# Tuning a nanobody against UPF0235 protein E6J61_01705

The target was UPF0235 protein E6J61_01705 from a Deltaproteobacteria bacterium.

Target sequence: MGNDLELRIRAQPGARQTEVNGLHGELLKIRVRARAIEGAANEALLEFLADELQVPRGRCELVSGEKHREKRILVREAPRAHCESVLARWAAQGRTSS

Starting nanobody, numbered sequentially along the chain: QVQLQESGGGLVQAGGSLRLSCAASGSDISYYNVDWDRQAPGKQRELVATITYDGNTNYADSVKGRFTISRDNAKNTVYLQMNSLKPEDTAVYYCNAGLPLWGGPGSKYWGQGTQVTVSS

Structure prediction before any mutation:
């Protein structure tokens, strides 16, 4: 059962609140409420994604991009039904035309 | 959960055209990447055409210039327009859908298939 998500993230630090800015191609753009693009921003991002996807924080792993805006995050054993609805919402946010 | 139903297959003479439909229910297909695959008797299933949720298309070399994949979101349907058909296009054609970023076995929804037969 392959229920793992691999997220390619473009993170933008310094936002007033953490929020998804859309899925463009396979790149998930997220504004992060944190002062920098490492350390605290990474933890805030992982916690935000775990909450959005309704998975334990320990199932979210930063695979690459610790000090870069472009990050790869693996989410293990993501709940299928809920995560499909979240991904559909993120894809809708990425559209430029109706 | 999305369910997919193919239609539009049949018998056609070489040089002819068919349009396959992949009608989706249970979910909005516009959020999915959709592929058409085909499988001829005794052969491995092969990818024929892809349309991503954001509109990018790609085709197998064997069908480029002859087949066109498209999507009508208002009808929740993906199409495969097949022109200049050849006997080697004879196969069962399957549509399948997957959400972007979702990986691994069982990540896609499949239709039951529609037969296309091209006579010489």
């Amino acid at each position: 059962m392959g229920n793992d998500l691999e997220l390619r993230i473009r993170a933008q630090p310094g936002a007033r609140q953490t929020e998804v800015n859309g899925l463009h191609g396979e790149l998930l753009k997220i504004r992060v409420r944190a002062r920098a693009i490492e350390g605290a921003a990474n933890e805030a991002l992982l916690e935000f994604l775990a909450d959005e996807l309704q998975v334990p924080r320990g199932r979210c792993e930063l695979v690459s991009g610790e000090k870069h805006r472009e990050k790869r995050i693996l989410v293990r054993e993501a709940p299928r039904a809920h995560c499909e609805s979240v991904l559909a919402r993120w894809a809708a946010q990425g559209r430029t035309s109706s | 959960q999305v369910q997919l139903q193919e239609s539009g297959g049949g018998l056609v003479q070489a040089g002819g055209s068919l349009r396959l439909s992949c009608a989706a229910s249970g979910s909005d297909i516009s959020y999915y990447n959709v592929d058409w695959d085909r499988q001829a008797p005794g052969k491995q299933r092969e990818l024929v055409a892809t349309i991503t949720y954001d509109g990018n298309t790609n085709y197998a070399d064997s069908v480029k210039g002859r087949f066109t994949i498209s999507r009508d979101n208002a009808k929740n349907t993906v199409y495969l327009q097949m022109n200049s058909l050849k006997p080697e296009d004879t196969a069962v054609y399957y549509c399948n859908a997957g959400l972007p970023l979702w990986g691994g076995p069982g990540s896609k929804y499949w239709g039951q298939g529609t037969q296309v037969t091209v006579s010489s």

All structures and binding outcomes here were computed predictions, not measurements.

## 1. G104L

The first replacement put leucine at Gly104 in the binder's third binding loop, CDR3. The starting design could not be placed reliably on the target, so the glycine's contacts were unknown. The prediction for G104L was reduced binding.

The variant had no dependable pose either. Glycine allows backbone shapes that leucine disfavors, and the loop may have needed that freedom.

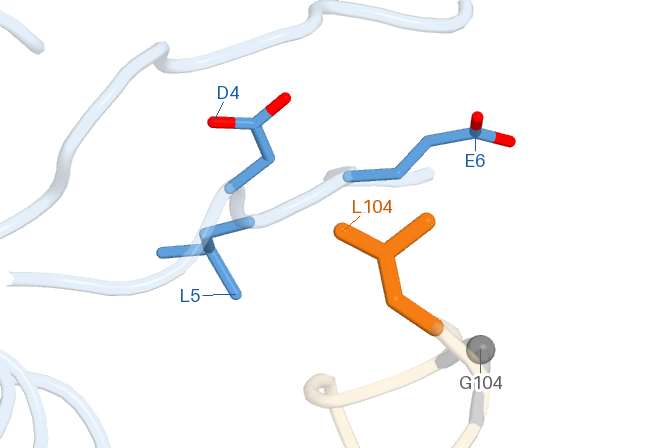
G104L near target Asp4, Leu5 and Glu6, with the old binder overlaid on the new pose, the old residue gray, the new one orange and the target's residues blue. The close-ups each come from a single predicted structure, whose polar contacts are dashed; the text follows the consensus of the predictions, so the two can differ.

## 2. W102S+S107E

Two CDR3 residues with no established partners changed together, Trp102 to serine and Ser107 to glutamate. This variant's predicted grip on the target was looser than the starting design's.

Its placement remained uncertain. Either the loss of a large nonpolar surface or the added negative charge could have been responsible.

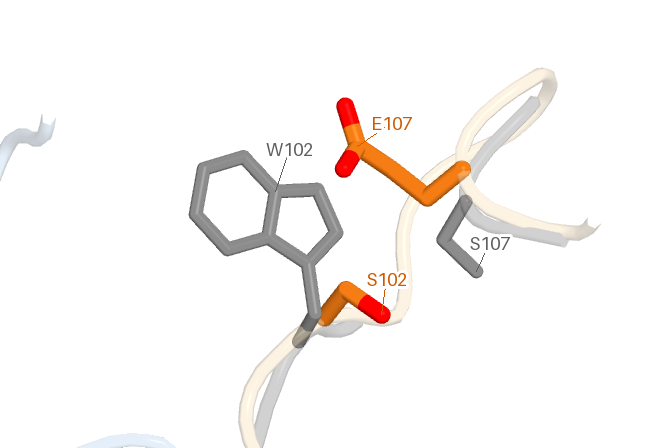
W102S+S107E, with the old binder overlaid on the new pose and no target residue near enough to draw.

## 3. G104P

The binder's Gly104, its surroundings still undefined, became proline. The modelled grip on the target loosened.

No contacts could be trusted to explain this. Proline's ring restricts the backbone, so the result agreed with the idea that position 104 benefited from being small or flexible.

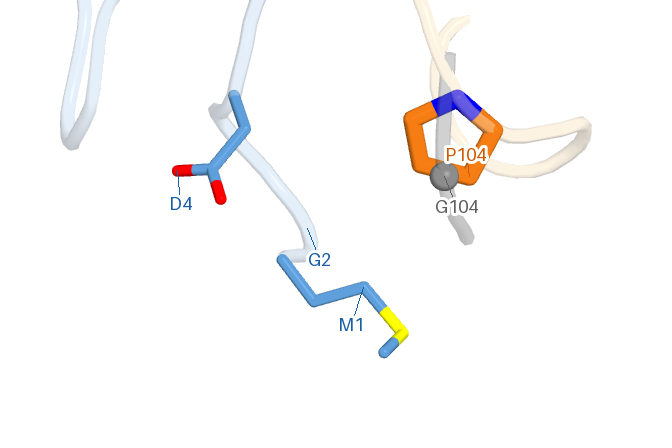
G104P with target Met1, Gly2 and Asp4.

## 4. L101N

Leu101 in CDR3, whose partners were unknown, gave way to asparagine, which is similar in size but polar. The calculation pointed to reduced binding.

The complex stayed unresolved. Burying an amide is costly unless it finds hydrogen-bond partners, so a preference for a nonpolar side chain here was plausible.

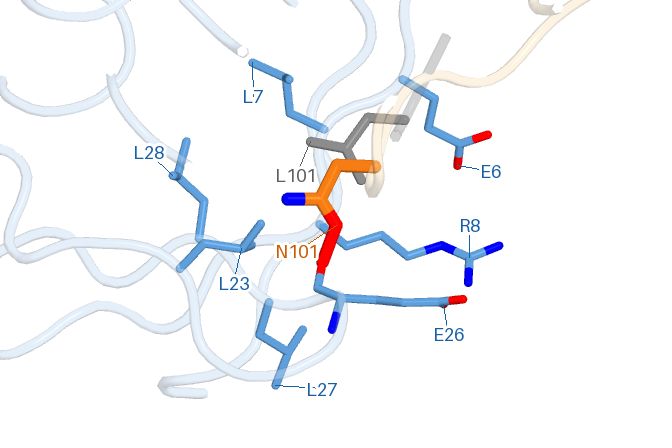
L101N among target residues including Leu7, Arg8, Leu23 and Leu28.

## 5. L101K

The same binder leucine was exchanged for lysine, a long side chain ending in a positive charge. The variant's grip was predicted to be looser than before.

Again there was no reliable pose. A neutral polar residue and a charged one had now both fallen short of leucine, suggesting that the loss of hydrophobic character mattered.

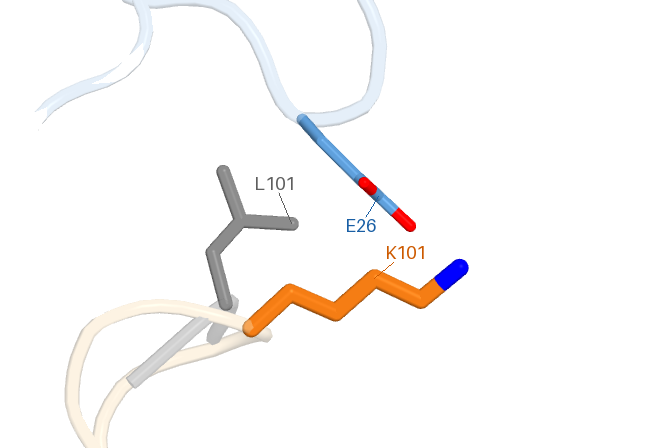
L101K beside target Glu26, with the old binder overlaid on the new pose.

## 6. Y53H

In the binder's CDR2, Tyr53, which had no assignable contacts, became histidine. The computed grip neither tightened nor loosened appreciably, and the starting design remained the best design so far.

Histidine's contacts were equally uncertain. Both side chains offer a flat ring and can form hydrogen bonds, which may have let one stand in for the other.

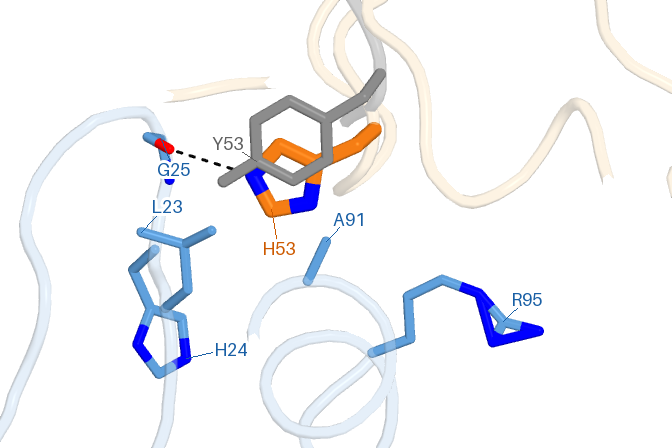
Y53H with target Leu23, His24, Gly25, Ala91 and Arg95.

## 7. L101N+G106R

This variant paired asparagine at Leu101 with arginine at Gly106, two CDR3 sites without known partners. Binding was predicted to fall.

No convincing arrangement of the complex emerged. L101N had been unfavorable alone and could account for the loss, while the arginine evidently did not make up for it.

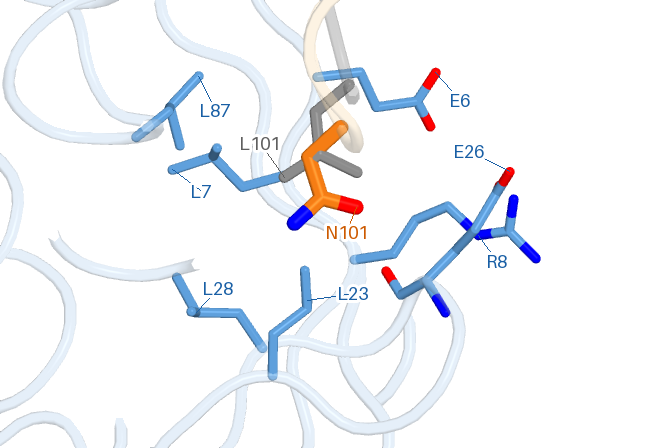
L101N in the double variant, with target residues including Glu6, Arg8, Leu28 and Leu87.

## 8. N33D+Y53E

Asn33 in CDR1 became aspartate and Tyr53 in CDR2 became glutamate, with neither original residue reliably located against the target. The variant's expected grip was looser than the starting design's.

The new contacts were also unclear. Two added carboxylates might have been repelled by acidic target residues or been costly to strip of water, but the loss of the ring was another possibility.

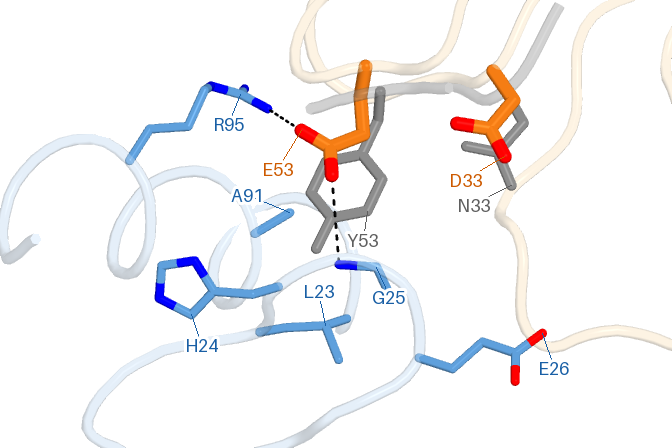
N33D+Y53E near target residues including Leu23, Gly25 and Glu26.

## 9. Y53N+W102H

The binder's Tyr53 and Trp102, both with undetermined contacts, became asparagine and histidine respectively. The modelled hold on the target weakened.

The structure was too uncertain to show why. Both replacements made an aromatic side chain smaller and more polar, and their effects could not be separated.

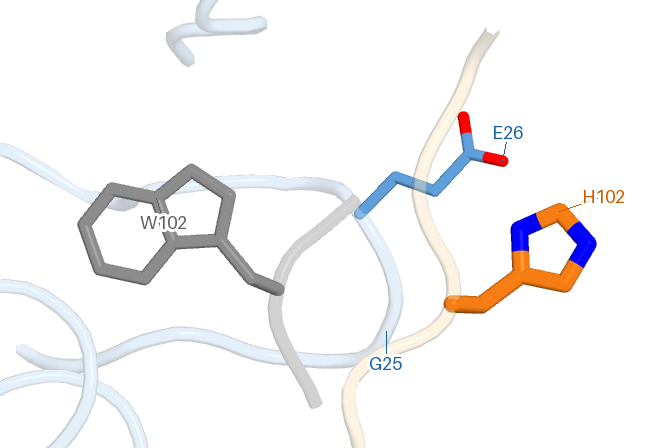
W102H near target Gly25 and Glu26, with the old binder overlaid on the new pose.

## 10. Y53S+L101N

Serine replaced the binder's Tyr53 while asparagine replaced Leu101, again without known starting contacts. The predicted effect was weaker binding.

This variant also lacked a trustworthy pose. Every design carrying Asn101 had lost ground, so the result said little about the serine itself.

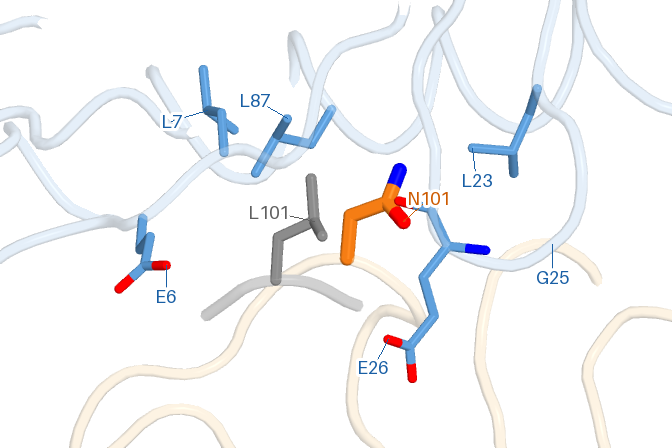
L101N with target Glu6, Leu7, Leu23, Gly25, Glu26 and Leu87.

## 11. S30K+Y109E

Ser30 in CDR1 became lysine and Tyr109 in CDR3 became glutamate. What either had touched was unknown. The variant's computed grip was looser than before.

No reliable contacts accounted for the loss. It could have come from either new charge or from removing the tyrosine ring.

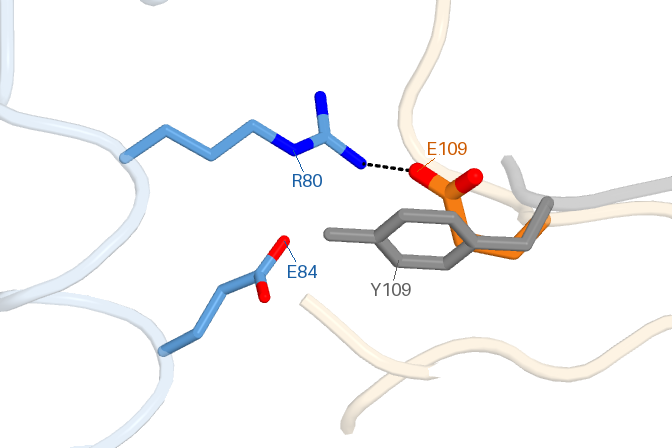
Y109E with target Arg80 and Glu84.

## 12. Y53R+P105A

Arginine took the place of Tyr53 in CDR2, and alanine that of Pro105 in CDR3, neither of which had defined partners. The predicted grip slackened.

The binding geometry stayed in doubt. Trading a ring for a positive charge may have hurt, as may relaxing the loop by removing its proline.

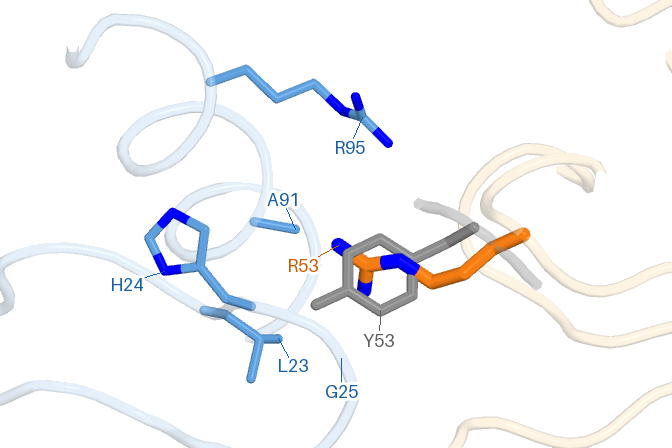
Y53R with target Leu23, His24, Gly25, Ala91 and Arg95.

## 13. K108Y

Lys108 in CDR3, with no established contacts, became tyrosine. The prediction was reduced binding, leaving the starting design as the best design so far.

Without a credible pose, the cause remained open. Exchanging a charge for aromatic surface apparently offered no advantage at this position.

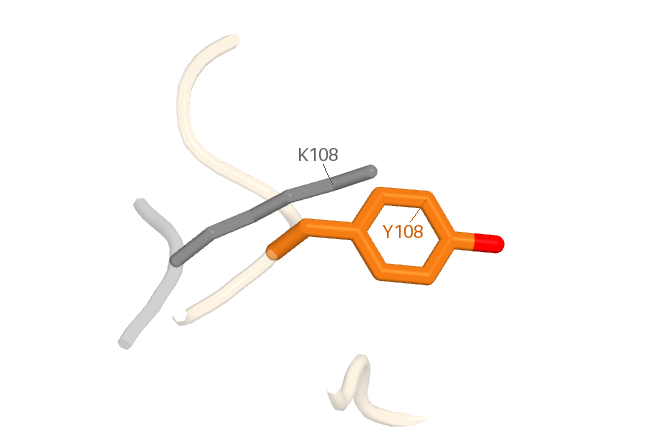
K108Y, with no target residue near enough to draw.

## 14. L101F

The binder's Leu101, still without assignable contacts, was replaced by phenylalanine. The variant's predicted grip was far tighter than before, and it became the best design so far.

The complex now had a well-defined pose. Phe101 nestled against the target's strand residues Leu23, Leu27 and Leu28 and its helix residues Leu87, Trp90 and Ala91. Its backbone also formed a hydrogen bond with the backbone of target Arg8.

The ring probably filled this hydrophobic pocket more fully than leucine could, and may thereby have held the loop in place for the backbone bond. Such a pocket would also explain why asparagine and lysine had fared poorly. Because L101F was made alone, the gain could be attributed to it.

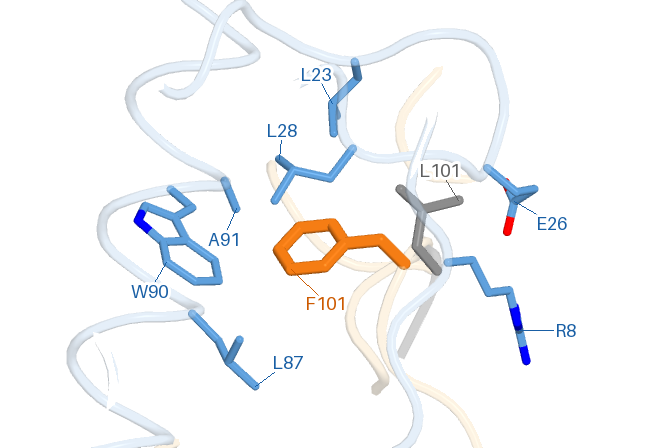
L101F among target residues including Arg8, Leu23, Leu28, Leu87 and Trp90, with the old binder overlaid on the new pose.

## 15. Y31L+W102V

With Phe101 retained, Tyr31 in CDR1 became leucine and Trp102 in CDR3 became valine. The tyrosine had rested against the target's helix at Ala91, Ala92 and Arg95, and the tryptophan against target Leu5, Arg80, Glu84 and Leu87. The modelled grip tightened, and both replacements were carried forward.

Leu31 kept the same partners as tyrosine, suggesting that an aliphatic side chain sufficed for that surface. Val102 kept target Leu87, gave up the tryptophan's other contacts and reached target Leu7. A compact nonpolar residue may have fitted between these leucines more comfortably, although neither replacement was tested alone and either could have supplied the gain.

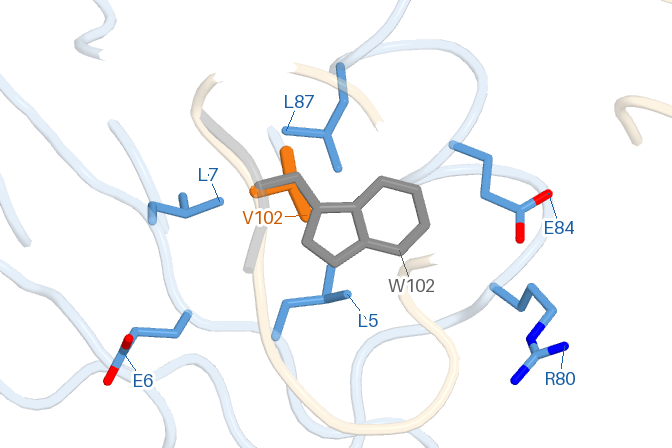
W102V with target Leu5, Glu6, Leu7, Arg80, Glu84 and Leu87.

## 16. P100E+F101W

In CDR3 of the best design so far, Pro100 became glutamate and Phe101 became tryptophan. The proline had lain against target Glu26, while the phenylalanine had occupied the hydrophobic pocket. The calculation indicated reduced binding, and the pair was not kept.

Trp101 preserved the pocket contacts and the backbone bond to target Arg8. Glu100 still touched target Glu26, bringing two negative charges together. Elsewhere, binder Asn33 lost its hydrogen bond to that glutamate, and binder Tyr53 lost both its packing against target Gly25 and its hydrogen bond to that residue's backbone.

New contacts did not compensate: binder Gln1 packed against target Glu84, the backbone of binder Val2 hydrogen-bonded to the same residue, and binder Val102 reached target Leu5. Charge repulsion was a plausible cause, but the loss of proline's rigidity or the bulk of tryptophan could also have contributed.

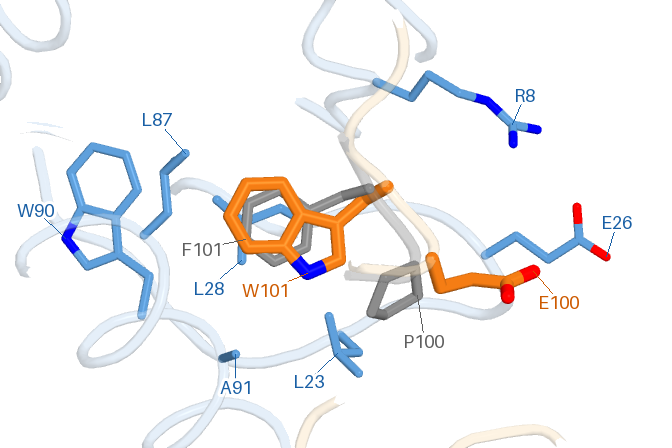
P100E+F101W among target residues including Arg8, Leu23, Glu26, Leu87 and Trp90.

## 17. L31P+G104L

The binder's Leu31, which lay against target Ala91, Ala92 and Arg95, became proline. Its Gly104, which only grazed target Asp4 and Glu6, became leucine. This variant's expected grip was looser than that of the best design so far, so neither replacement was retained.

Pro31 kept only target Ala91. Leu104 packed against target Asp4, Leu5 and Glu6, but binder Val102 lost its contact with target Leu7. Proline probably covered the helix less well, and leucine may have shifted CDR3, in keeping with the earlier losses at position 104. The share of each replacement remained unknown.

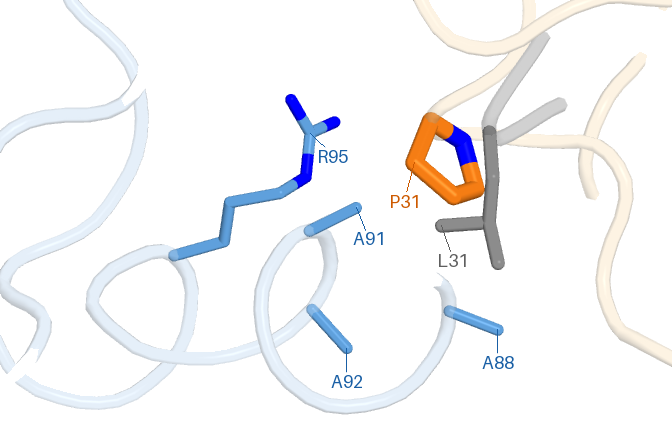
L31P with target Ala88, Ala91, Ala92 and Arg95.

## What the predictions favored

The best design overall was Y31L+L101F+W102V, from variant 15. It had a confidently modelled interface and was predicted to bind far better than the starting design.

Final sequence: QVQLQESGGGLVQAGGSLRLSCAASGSDISLYNVDWDRQAPGKQRELVATITYDGNTNYADSVKGRFTISRDNAKNTVYLQMNSLKPEDTAVYYCNAGLPFVGGPGSKYWGQGTQVTVSS

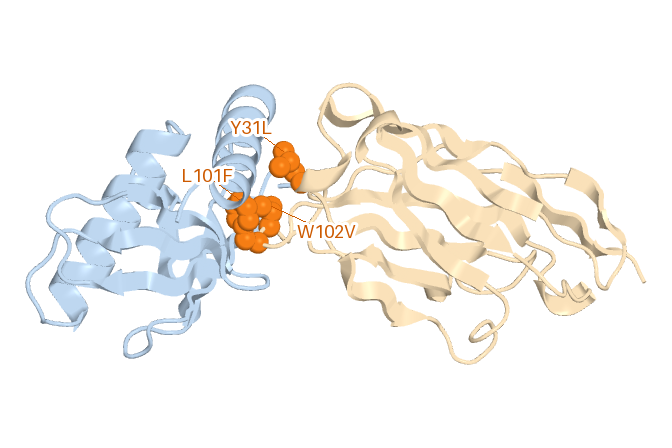
The final complex, with the target pale blue, the binder pale orange and the side chains of Y31L+L101F+W102V as orange spheres.

Above all, the predictions favored phenylalanine at binder position 101, anchored in the hydrophobic pocket between the target's strands and helix. Smaller nonpolar binder residues extended the packing: Leu99 against target Leu87, Pro100 against Glu26, Val102 against Leu7 and Leu87, and Leu31 against Ala91, Ala92 and Arg95. Leu31 and Val102 were supported only as a pair.

Hydrogen bonds surrounded this core. The backbones of binder Phe101 and Gly103 paired with those of target Arg8 and Glu6 respectively. Binder Ser30 bonded to target Arg95, binder Asn33 to target Glu26, and binder Tyr109 and the Gln1 backbone to target Glu84. Binder Tyr53 lay against target Leu23 and Gly25 and bonded to the latter's backbone. A ring able to form hydrogen bonds seemed suitable there, since histidine had done about as well in the starting design.

The predictions argued against polar or charged side chains at position 101 and against exchanging Gly104 for a bulky or rigid residue. More tentatively, because the evidence came from paired replacements, they also disfavored proline at 31, polar residues at 102, and acidic residues at 33, 53 or 100, around the target's Gly25 and Glu26.